Target, a sigma-70 family RNA polymerase sigma factor from Fulvivirga sp.: MKRIALDTFTDLELCDLLRESSHRTLKYIYDKHWQSLYQHSYKFLKDEELAKDVVQEVFFDFWKRREELKIDNIRAYLFQSVKFQSLKNLRRLDNLDIYEAHFENFLSSNNTQEQLDFDELNLVIKNSLNELPEKYRQMFEMSKFEHLSNKEIAERLSLSTRTVEWYLLKISKHLKTSLAYCSHLLIALFA

Starting minibinder: SKEEERIIKNIQKLAIKASRILLLITDDEGGYNNPEYQKEYIKAFNRTIKQITYLFKLLIKLMQ

Backbone model:
Amino acid sequence: MKRIALDTFTDLELCDLLRESSHRTLKYIYDKHWQSLYQHSYKFLKDEELAKDVVQEVFFDFWKRREELKIDNIRAYLFQSVKFQSLKNLRRLDNLDIYEAHFENFLSSNNTQEQLDFDELNLVIKNSLNELPEKYRQMFEMSKFEHLSNKEIAERLSLSTRTVEWYLLKISKHLKTSLAYCSHLLIALFA
Amino acid sequence: SKEEERIIKNIQKLAIKASRILLLITDDEGGYNNPEYQKEYIKAFNRTIKQITYLFKLLIKLMQ
Repeated sequence: MKRIALDTFTDLELCDLLRESSHRTLKYIYDKHWQSLYQHSYKFLKDEELAKDVVQEVFFDFWKRREELKIDNIRAYLFQSVKFQSLKNLRRLDNLDIYEAHFENFLSSNNTQEQLDFDELNLVIKNSLNELPEKYRQMFEMSKFEHLSNKEIAERLSLSTRTVEWYLLKISKHLKTSLAYCSHLLIALFA
Repeated sequence: SKEEERIIKNIQKLAIKASRILLLITDDEGGYNNPEYQKEYIKAFNRTIKQITYLFKLLIKLMQ
């Protein structure tokens, strides 16, 4: 049989080979990406076995859906898949079954007083975003809700792309600090 | 009481979960964020905050 070096193929061509059920092509893609995907999943889950499971599920689903996928950037597709699968694992880690039914009744029985109390924690998070200078907040909203690239944000705000990257990193650090402060405040009030 | 301690532990777990979901929301690795997935991350974050708020109110009632 002819052997063709897979590193010469575009991602679209690799997808064509996957549609032909090429296990060699799947192995090539796995070997190229598994370590970075694992590190990315571990970033969200902080659990080695769960992160390994996420990577395995991502590649299982990727193979299973091979006939319908046309992907010009396999790395980006796999990273998005890791993020979404990580969310699914976070949903399953909750140990709240005894409170879940009461919480659903709480949601369905919303009244003005209970909605206001619920909004106080949302307000703390919202106020953390509002503590940022207006320009930083606009950048975050453009990036996360309008889905603009760093280049598009830079053009709209008359900044360099490097400046936008720096601000978004700073905003990400601020949000992580503010959320951690919220959780510590809740614990301290009831410890 | 043991019930109050259980609620506090669940608030701590939910706070950690909310922190992890915020990492998903703010993550820029890979260069592209699917808008439909982003909606799911935000929805999950907001639901987790609502769960924390509910447990906080339940805890206050028990402490009275």

The binder's two helices and connecting loop lie against a mostly helical site, which mixes hydrophobic target residues such as F44, L87, Y99, F103 and L179 with charged ones such as K83 and R91. All structures and outcomes here are model predictions, untested by experiment. Mutations are always in the binder, and each round is compared with the working design, the best so far.

Round 1. Helix 1's T26 has no steady partner, and loop residue N34 hydrogen-bonds through its backbone to target Q80. Should T26I with N34P be avoided?

Result: No, predicted binding improves, and both carry forward. The pose shifts, P34 rests on Q80, and I26 meets target F140, L175, K176 and L179. Filling that largely hydrophobic patch plausibly helps, though neither mutation is tested alone.

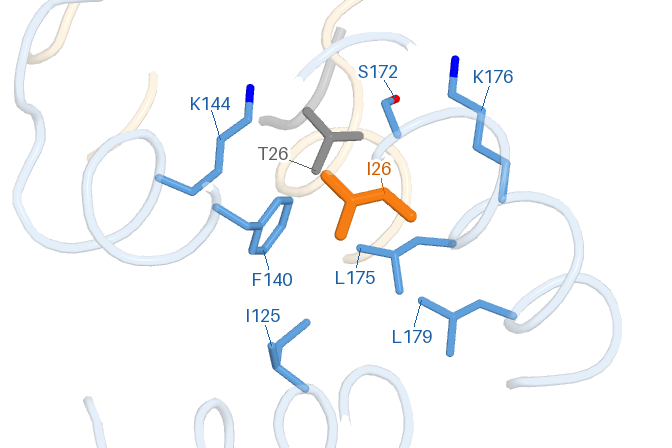
T26I near target F140, L175 and L179, with the old side chain gray, the new one orange and target residues blue. Only one of the repeated predictions is pictured each time, with dashes for its possible hydrogen bonds; some don't hold up in repeat predictions, and the text doesn't count them.

Round 2. I7 touches target Y99, K39 touches H147, and K50 and Y54 share F103. Does combining I7F, K39I, K50F and Y54L improve binding?

Result: No, predicted binding declines sharply. The model cannot place this binder reliably, so contacts offer no explanation.

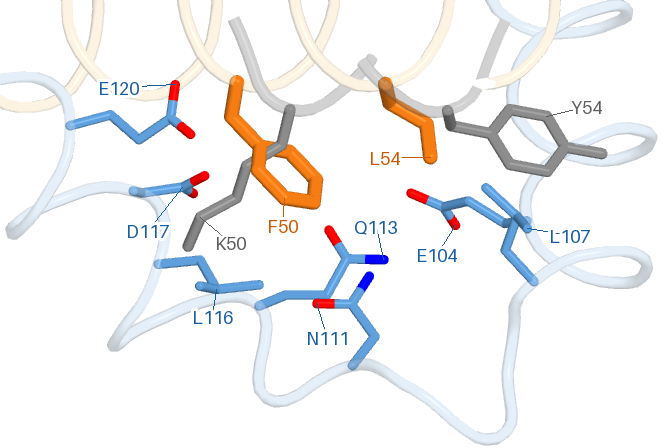
K50F and Y54L near target L107, L116 and D117.

Round 3. Helix 2's Q51 hydrogen-bonds to target D94 and lies against L96 and F103. Is Q51N likely to make the binder stickier?

Result: No, it is predicted to be far less sticky. N51 only grazes F103, suggesting that an amide one carbon shorter cannot reach these partners.

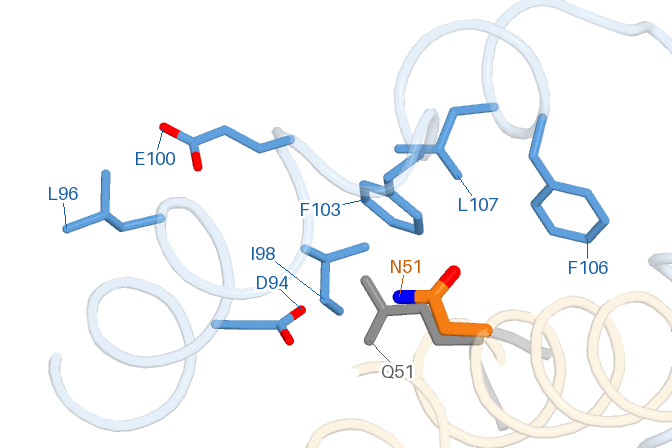
Q51N near target D94, L96 and F103.

Round 4. Helix 1's R20 hydrogen-bonds to the target's L45 backbone and touches its K46 and L90. Would R20M make a stronger or weaker candidate?

Result: Much weaker, the model suggests. M20 keeps only L90, probably because its side chain cannot donate that hydrogen bond.

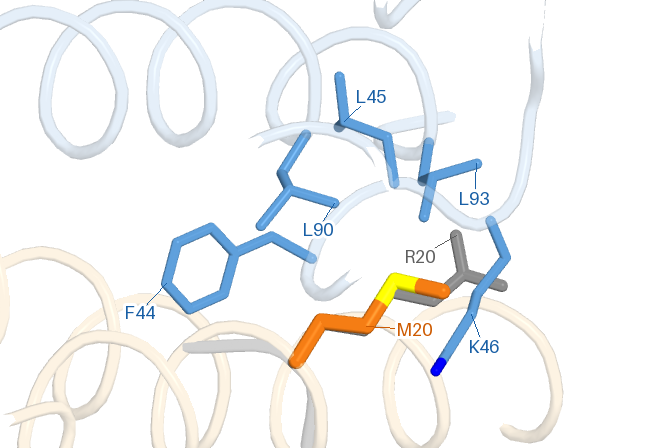
R20M near target L45, K46 and L90.

Round 5. R6 forms a salt bridge with target D97 and touches I98, while K39 lies on H147. After R6Q and K39L, does the binder attach better?

Result: No, it is predicted to attach less well. Q6 has no steady partner and L39 hardly reaches H147. The lost charge pair may contribute.

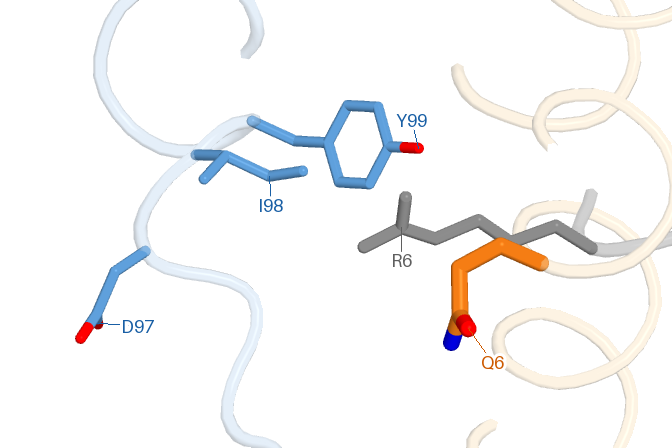
R6Q near target D97 and I98.

Round 6. Loop residue E29 pairs with target R75 and touches H40 and F79; N46 hydrogen-bonds to the target's D117 backbone. Should E29L with N46M be avoided?

Result: Yes, predicted binding drops steeply, and no dependable pose emerges. Both mutations remove polar groups, but either could be responsible.

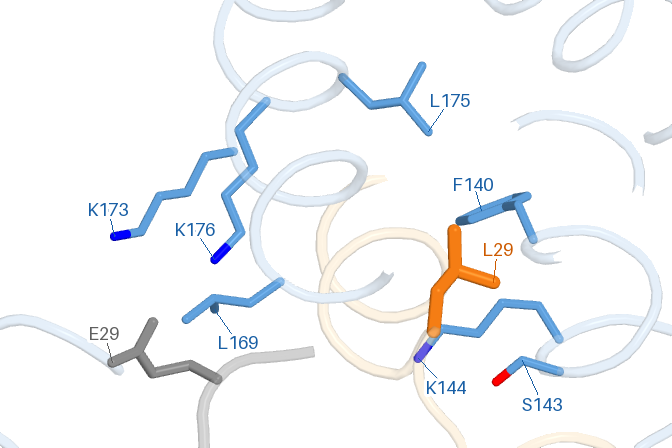
E29L, with the variant laid onto the earlier design's pose, shown with target F140, K144 and K176.

Round 7. Helix 1's L22 touches target L179. Does the L22F version improve on the working design?

Result: Yes, predicted binding improves, and F22 is kept. The ring reaches target L121, I125 and L175 as well as L179, apparently filling hydrophobic space that leucine leaves open.

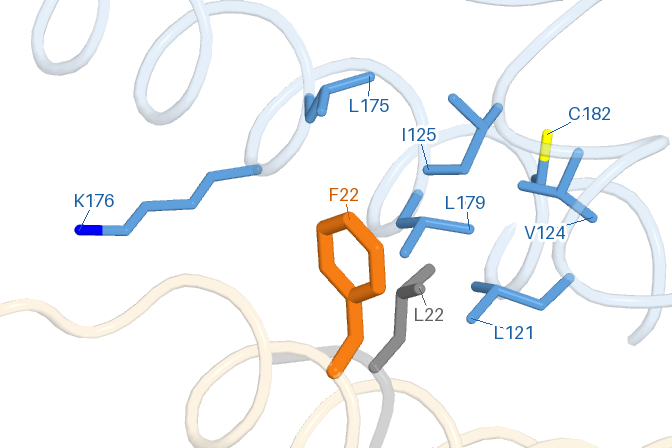
L22F near target L121, I125, L175 and L179.

Round 8. Next door, I21 rests on target L87. Is I21W likely to make the binder stickier?

Result: No, it is predicted to be far less sticky, with no reliable pose. Tryptophan may be too bulky here.

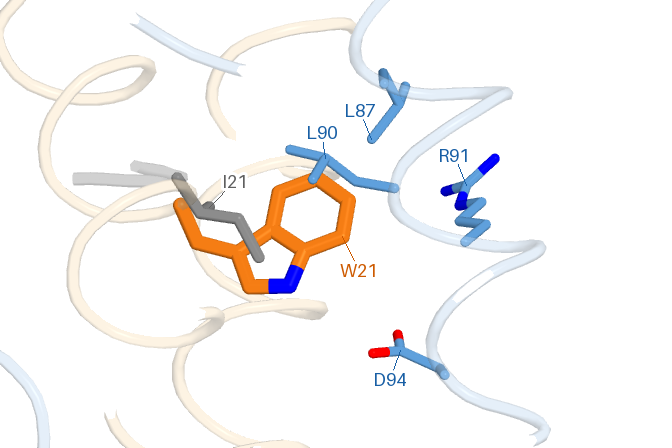
I21W near target L87, L90 and R91.

Round 9. I8 touches target F190, A15 touches S183, P35 touches H147, and D27 forms salt bridges with K43 and K83. Would I8A, A15R, D27Y and P35F together make a stronger or weaker candidate?

Result: Much weaker, by prediction. The pose shifts, A8 and F35 lack steady partners, and R15 reaches target A191. Y27 still hydrogen-bonds to target H40 but loses both salt bridges, one plausible cost among several.

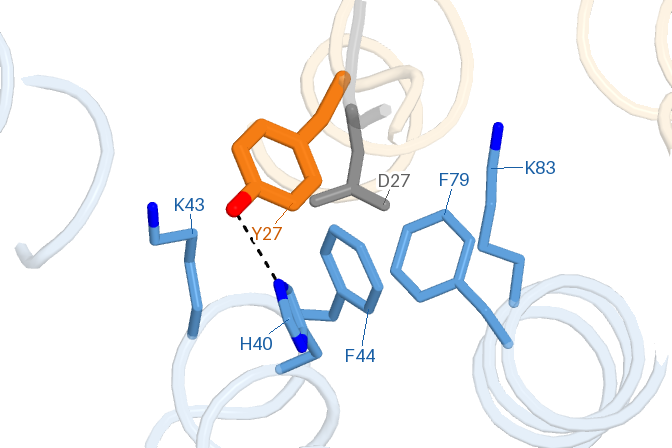
D27Y near target H40, K43 and K83.

Round 10. Y32 lies on target H147, and I49 on E120. After Y32S and I49Y, does the binder attach better?

Result: No, predicted binding is about as before, and the working design stays. Y49 adds target V124 while S32 merely brushes Q80, so gain and loss may cancel.

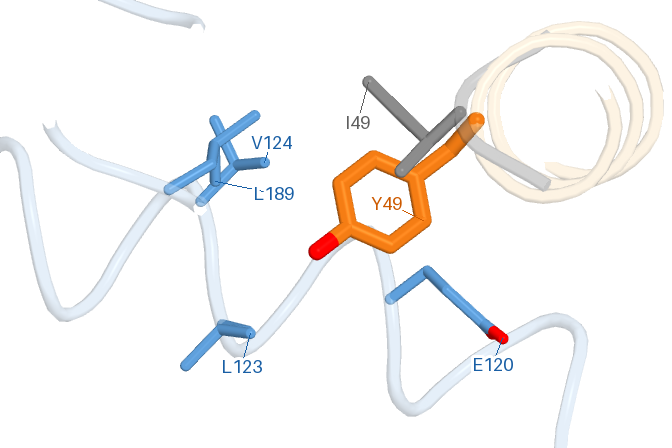
I49Y near target E120 and V124.

Round 11. Helix 1's I11 sits against target F190. Should I11S be avoided?

Result: Yes, predicted binding drops. S11 still touches F190, but a small polar side chain presumably suits the ring less well.

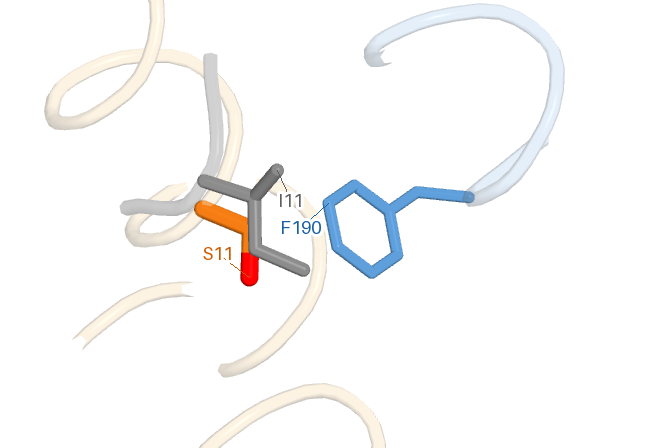
I11S beside target F190.

Round 12. I11 meets target F190, L14 meets N95, P34 meets Q80, and I42 meets L121 and F145. Do I11F, L14M, P34I and I42T together improve binding?

Result: No, predicted binding declines. F11 and I34 keep the same partners, M14 only skims target D94, and T42 loses F145. Reduced packing may matter, but no single cause is isolated.

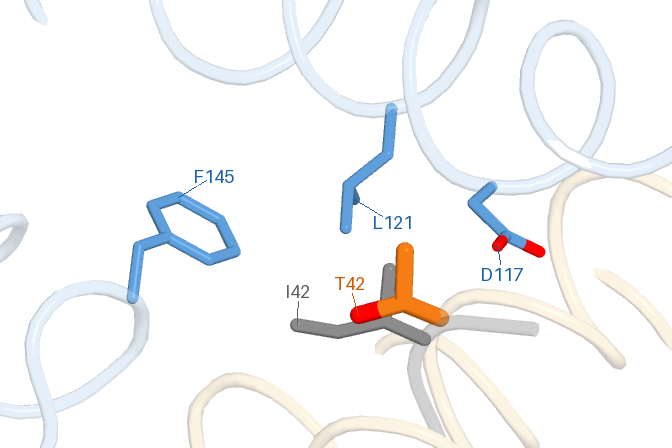
I42T near target L121 and F145.

Round 13. Helix 2's F45 leans on target L121. Is F45L likely to make the binder stickier?

Result: No, it is predicted to be less sticky. The new leucine has no steady partner, and binder F22 also loses L121, hinting that the two rings support each other.

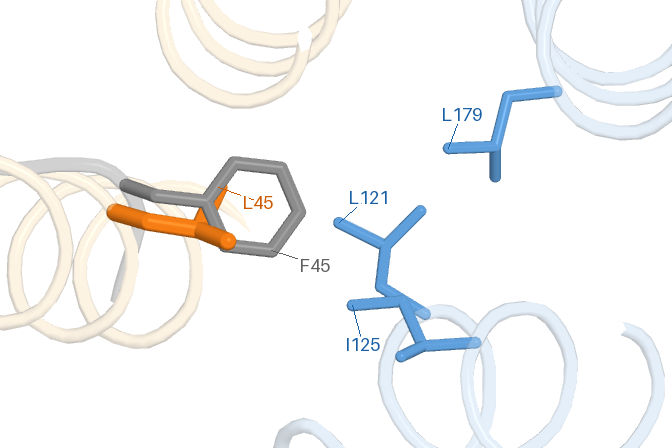
F45L near target L121, I125 and L179.

Round 14. Would F45Y, at that same contact with target L121, make a stronger or weaker candidate?

Result: Weaker, the model suggests. Y45 only grazes target L121 and N122, and binder F22 again loses L121. The spot seems to suit phenylalanine's size without an added hydroxyl.

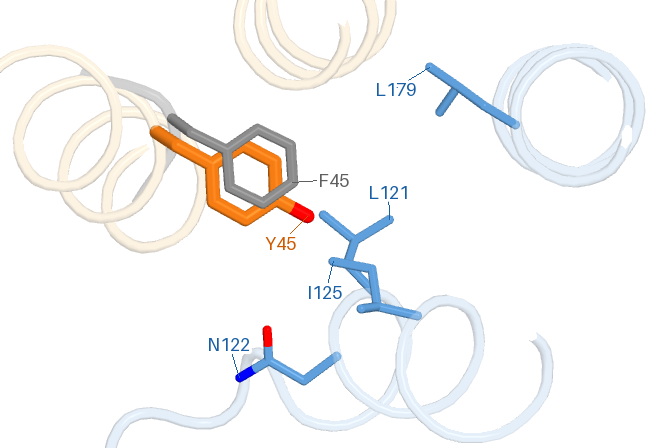
F45Y near target L121 and N122.

Round 15. I21 touches target L87, E29 pairs with R75, and K50 and Y54 both touch F103. After I21Y, E29Y, K50S and Y54H, does the binder attach better?

Result: No, it is predicted to attach far less well. Y21 adds target L90 and Y29 hydrogen-bonds to R75, but S50 and H54 lose nearly all contact. Uncovering target F103 is one possible cause.

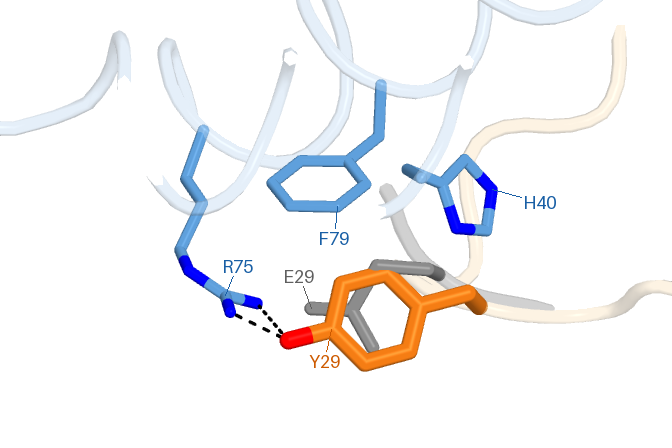
E29Y near target H40, R75 and F79.

Round 16. N10 skims the target from N95 to Y99, P34 touches Q80, Y54 meets H102, F103 and F106, and F56 meets F190. Should the set N10F, P34N, Y54F and F56Q be avoided?

Result: Not necessarily; it is predicted to be neutral, and the working design stays. F10 lies on target L96 and Y99, F54 adds L96, and N34 and Q56 hydrogen-bond to the old partners. Largely preserved packing may explain the tie.

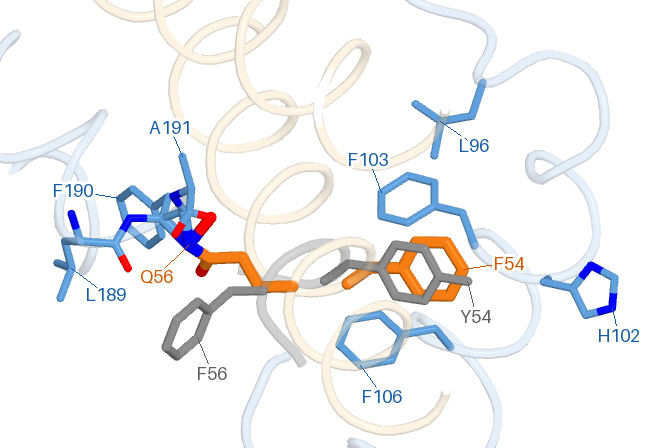
Y54F and F56Q near target F103, F106 and F190.

Round 17. R20 touches target K46 and L90, E29 pairs with R75, L55 touches L96 and Y99, and L58 touches Y99. Do R20Q, E29A, L55Y and L58Y together improve binding?

Result: No, predicted binding declines. Q20 hydrogen-bonds to the target's F44 backbone but loses K46, A29 keeps only F79, and both tyrosines touch only Y99. The missing salt bridge is one suspect.

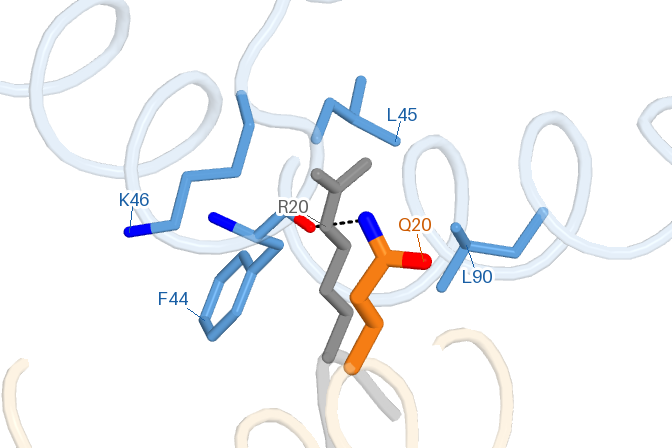
R20Q near target F44, K46 and L90.

Round 18. N10 skims the target around D97, A44 grazes L87 and R91, T53 has no steady partner, and Y54 meets H102, F103 and F106. Are N10K, A44S, T53I and Y54F likely to make the binder stickier?

Result: Yes, it is predicted to be stickier, and all four are kept. K10 forms a salt bridge with target D97, S44 hydrogen-bonds to R91, I53 reaches D117 and L121, and F54 adds Y99. Engaging underused positions probably helps, though the credit cannot be divided.

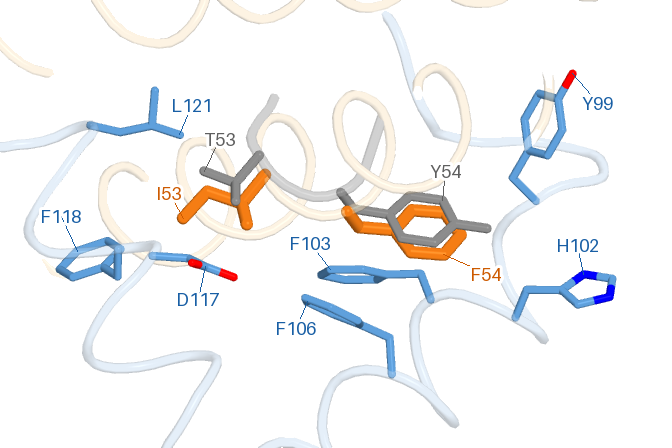
Y54F and T53I near target Y99, F103, D117 and L121.

The best design, predicted to bind far better than the start and with a confidently modelled interface, carries N10K, L22F, T26I, N34P, A44S, T53I and Y54F: SKEEERIIKKIQKLAIKASRIFLLIIDDEGGYNPPEYQKEYIKSFNRTIKQIIFLFKLLIKLMQ

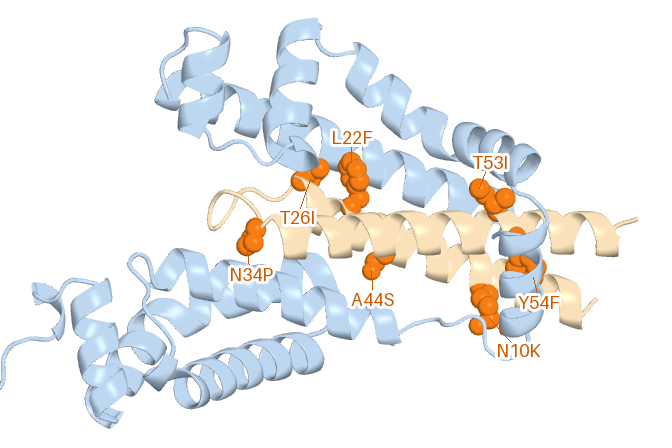
The final complex, with the target pale blue, the binder pale orange and side chains that differ from the start as orange spheres.

What does this target want from a binder? The predictions favor hydrophobic F22 and I26 against the target's I125, F140, L175 and L179 patch, with F45 alongside, I21 on target L87, and a six-membered ring at position 54 against target F103 and F106. They also favor long polar side chains at R20 and Q51. With less certainty, since these changed only in groups, they favor acidic D27 and E29 facing target K43, K83 and R75, a positive charge near target D97, S44 beside target R91, and I53 on target L121.

The single mutations the predictions argue against are serine at 11, methionine at 20, tryptophan at 21, leucine or tyrosine at 45, and asparagine at 51. Added bulk appears to pay where there is hydrophobic space to fill, while existing polar contacts are generally better preserved.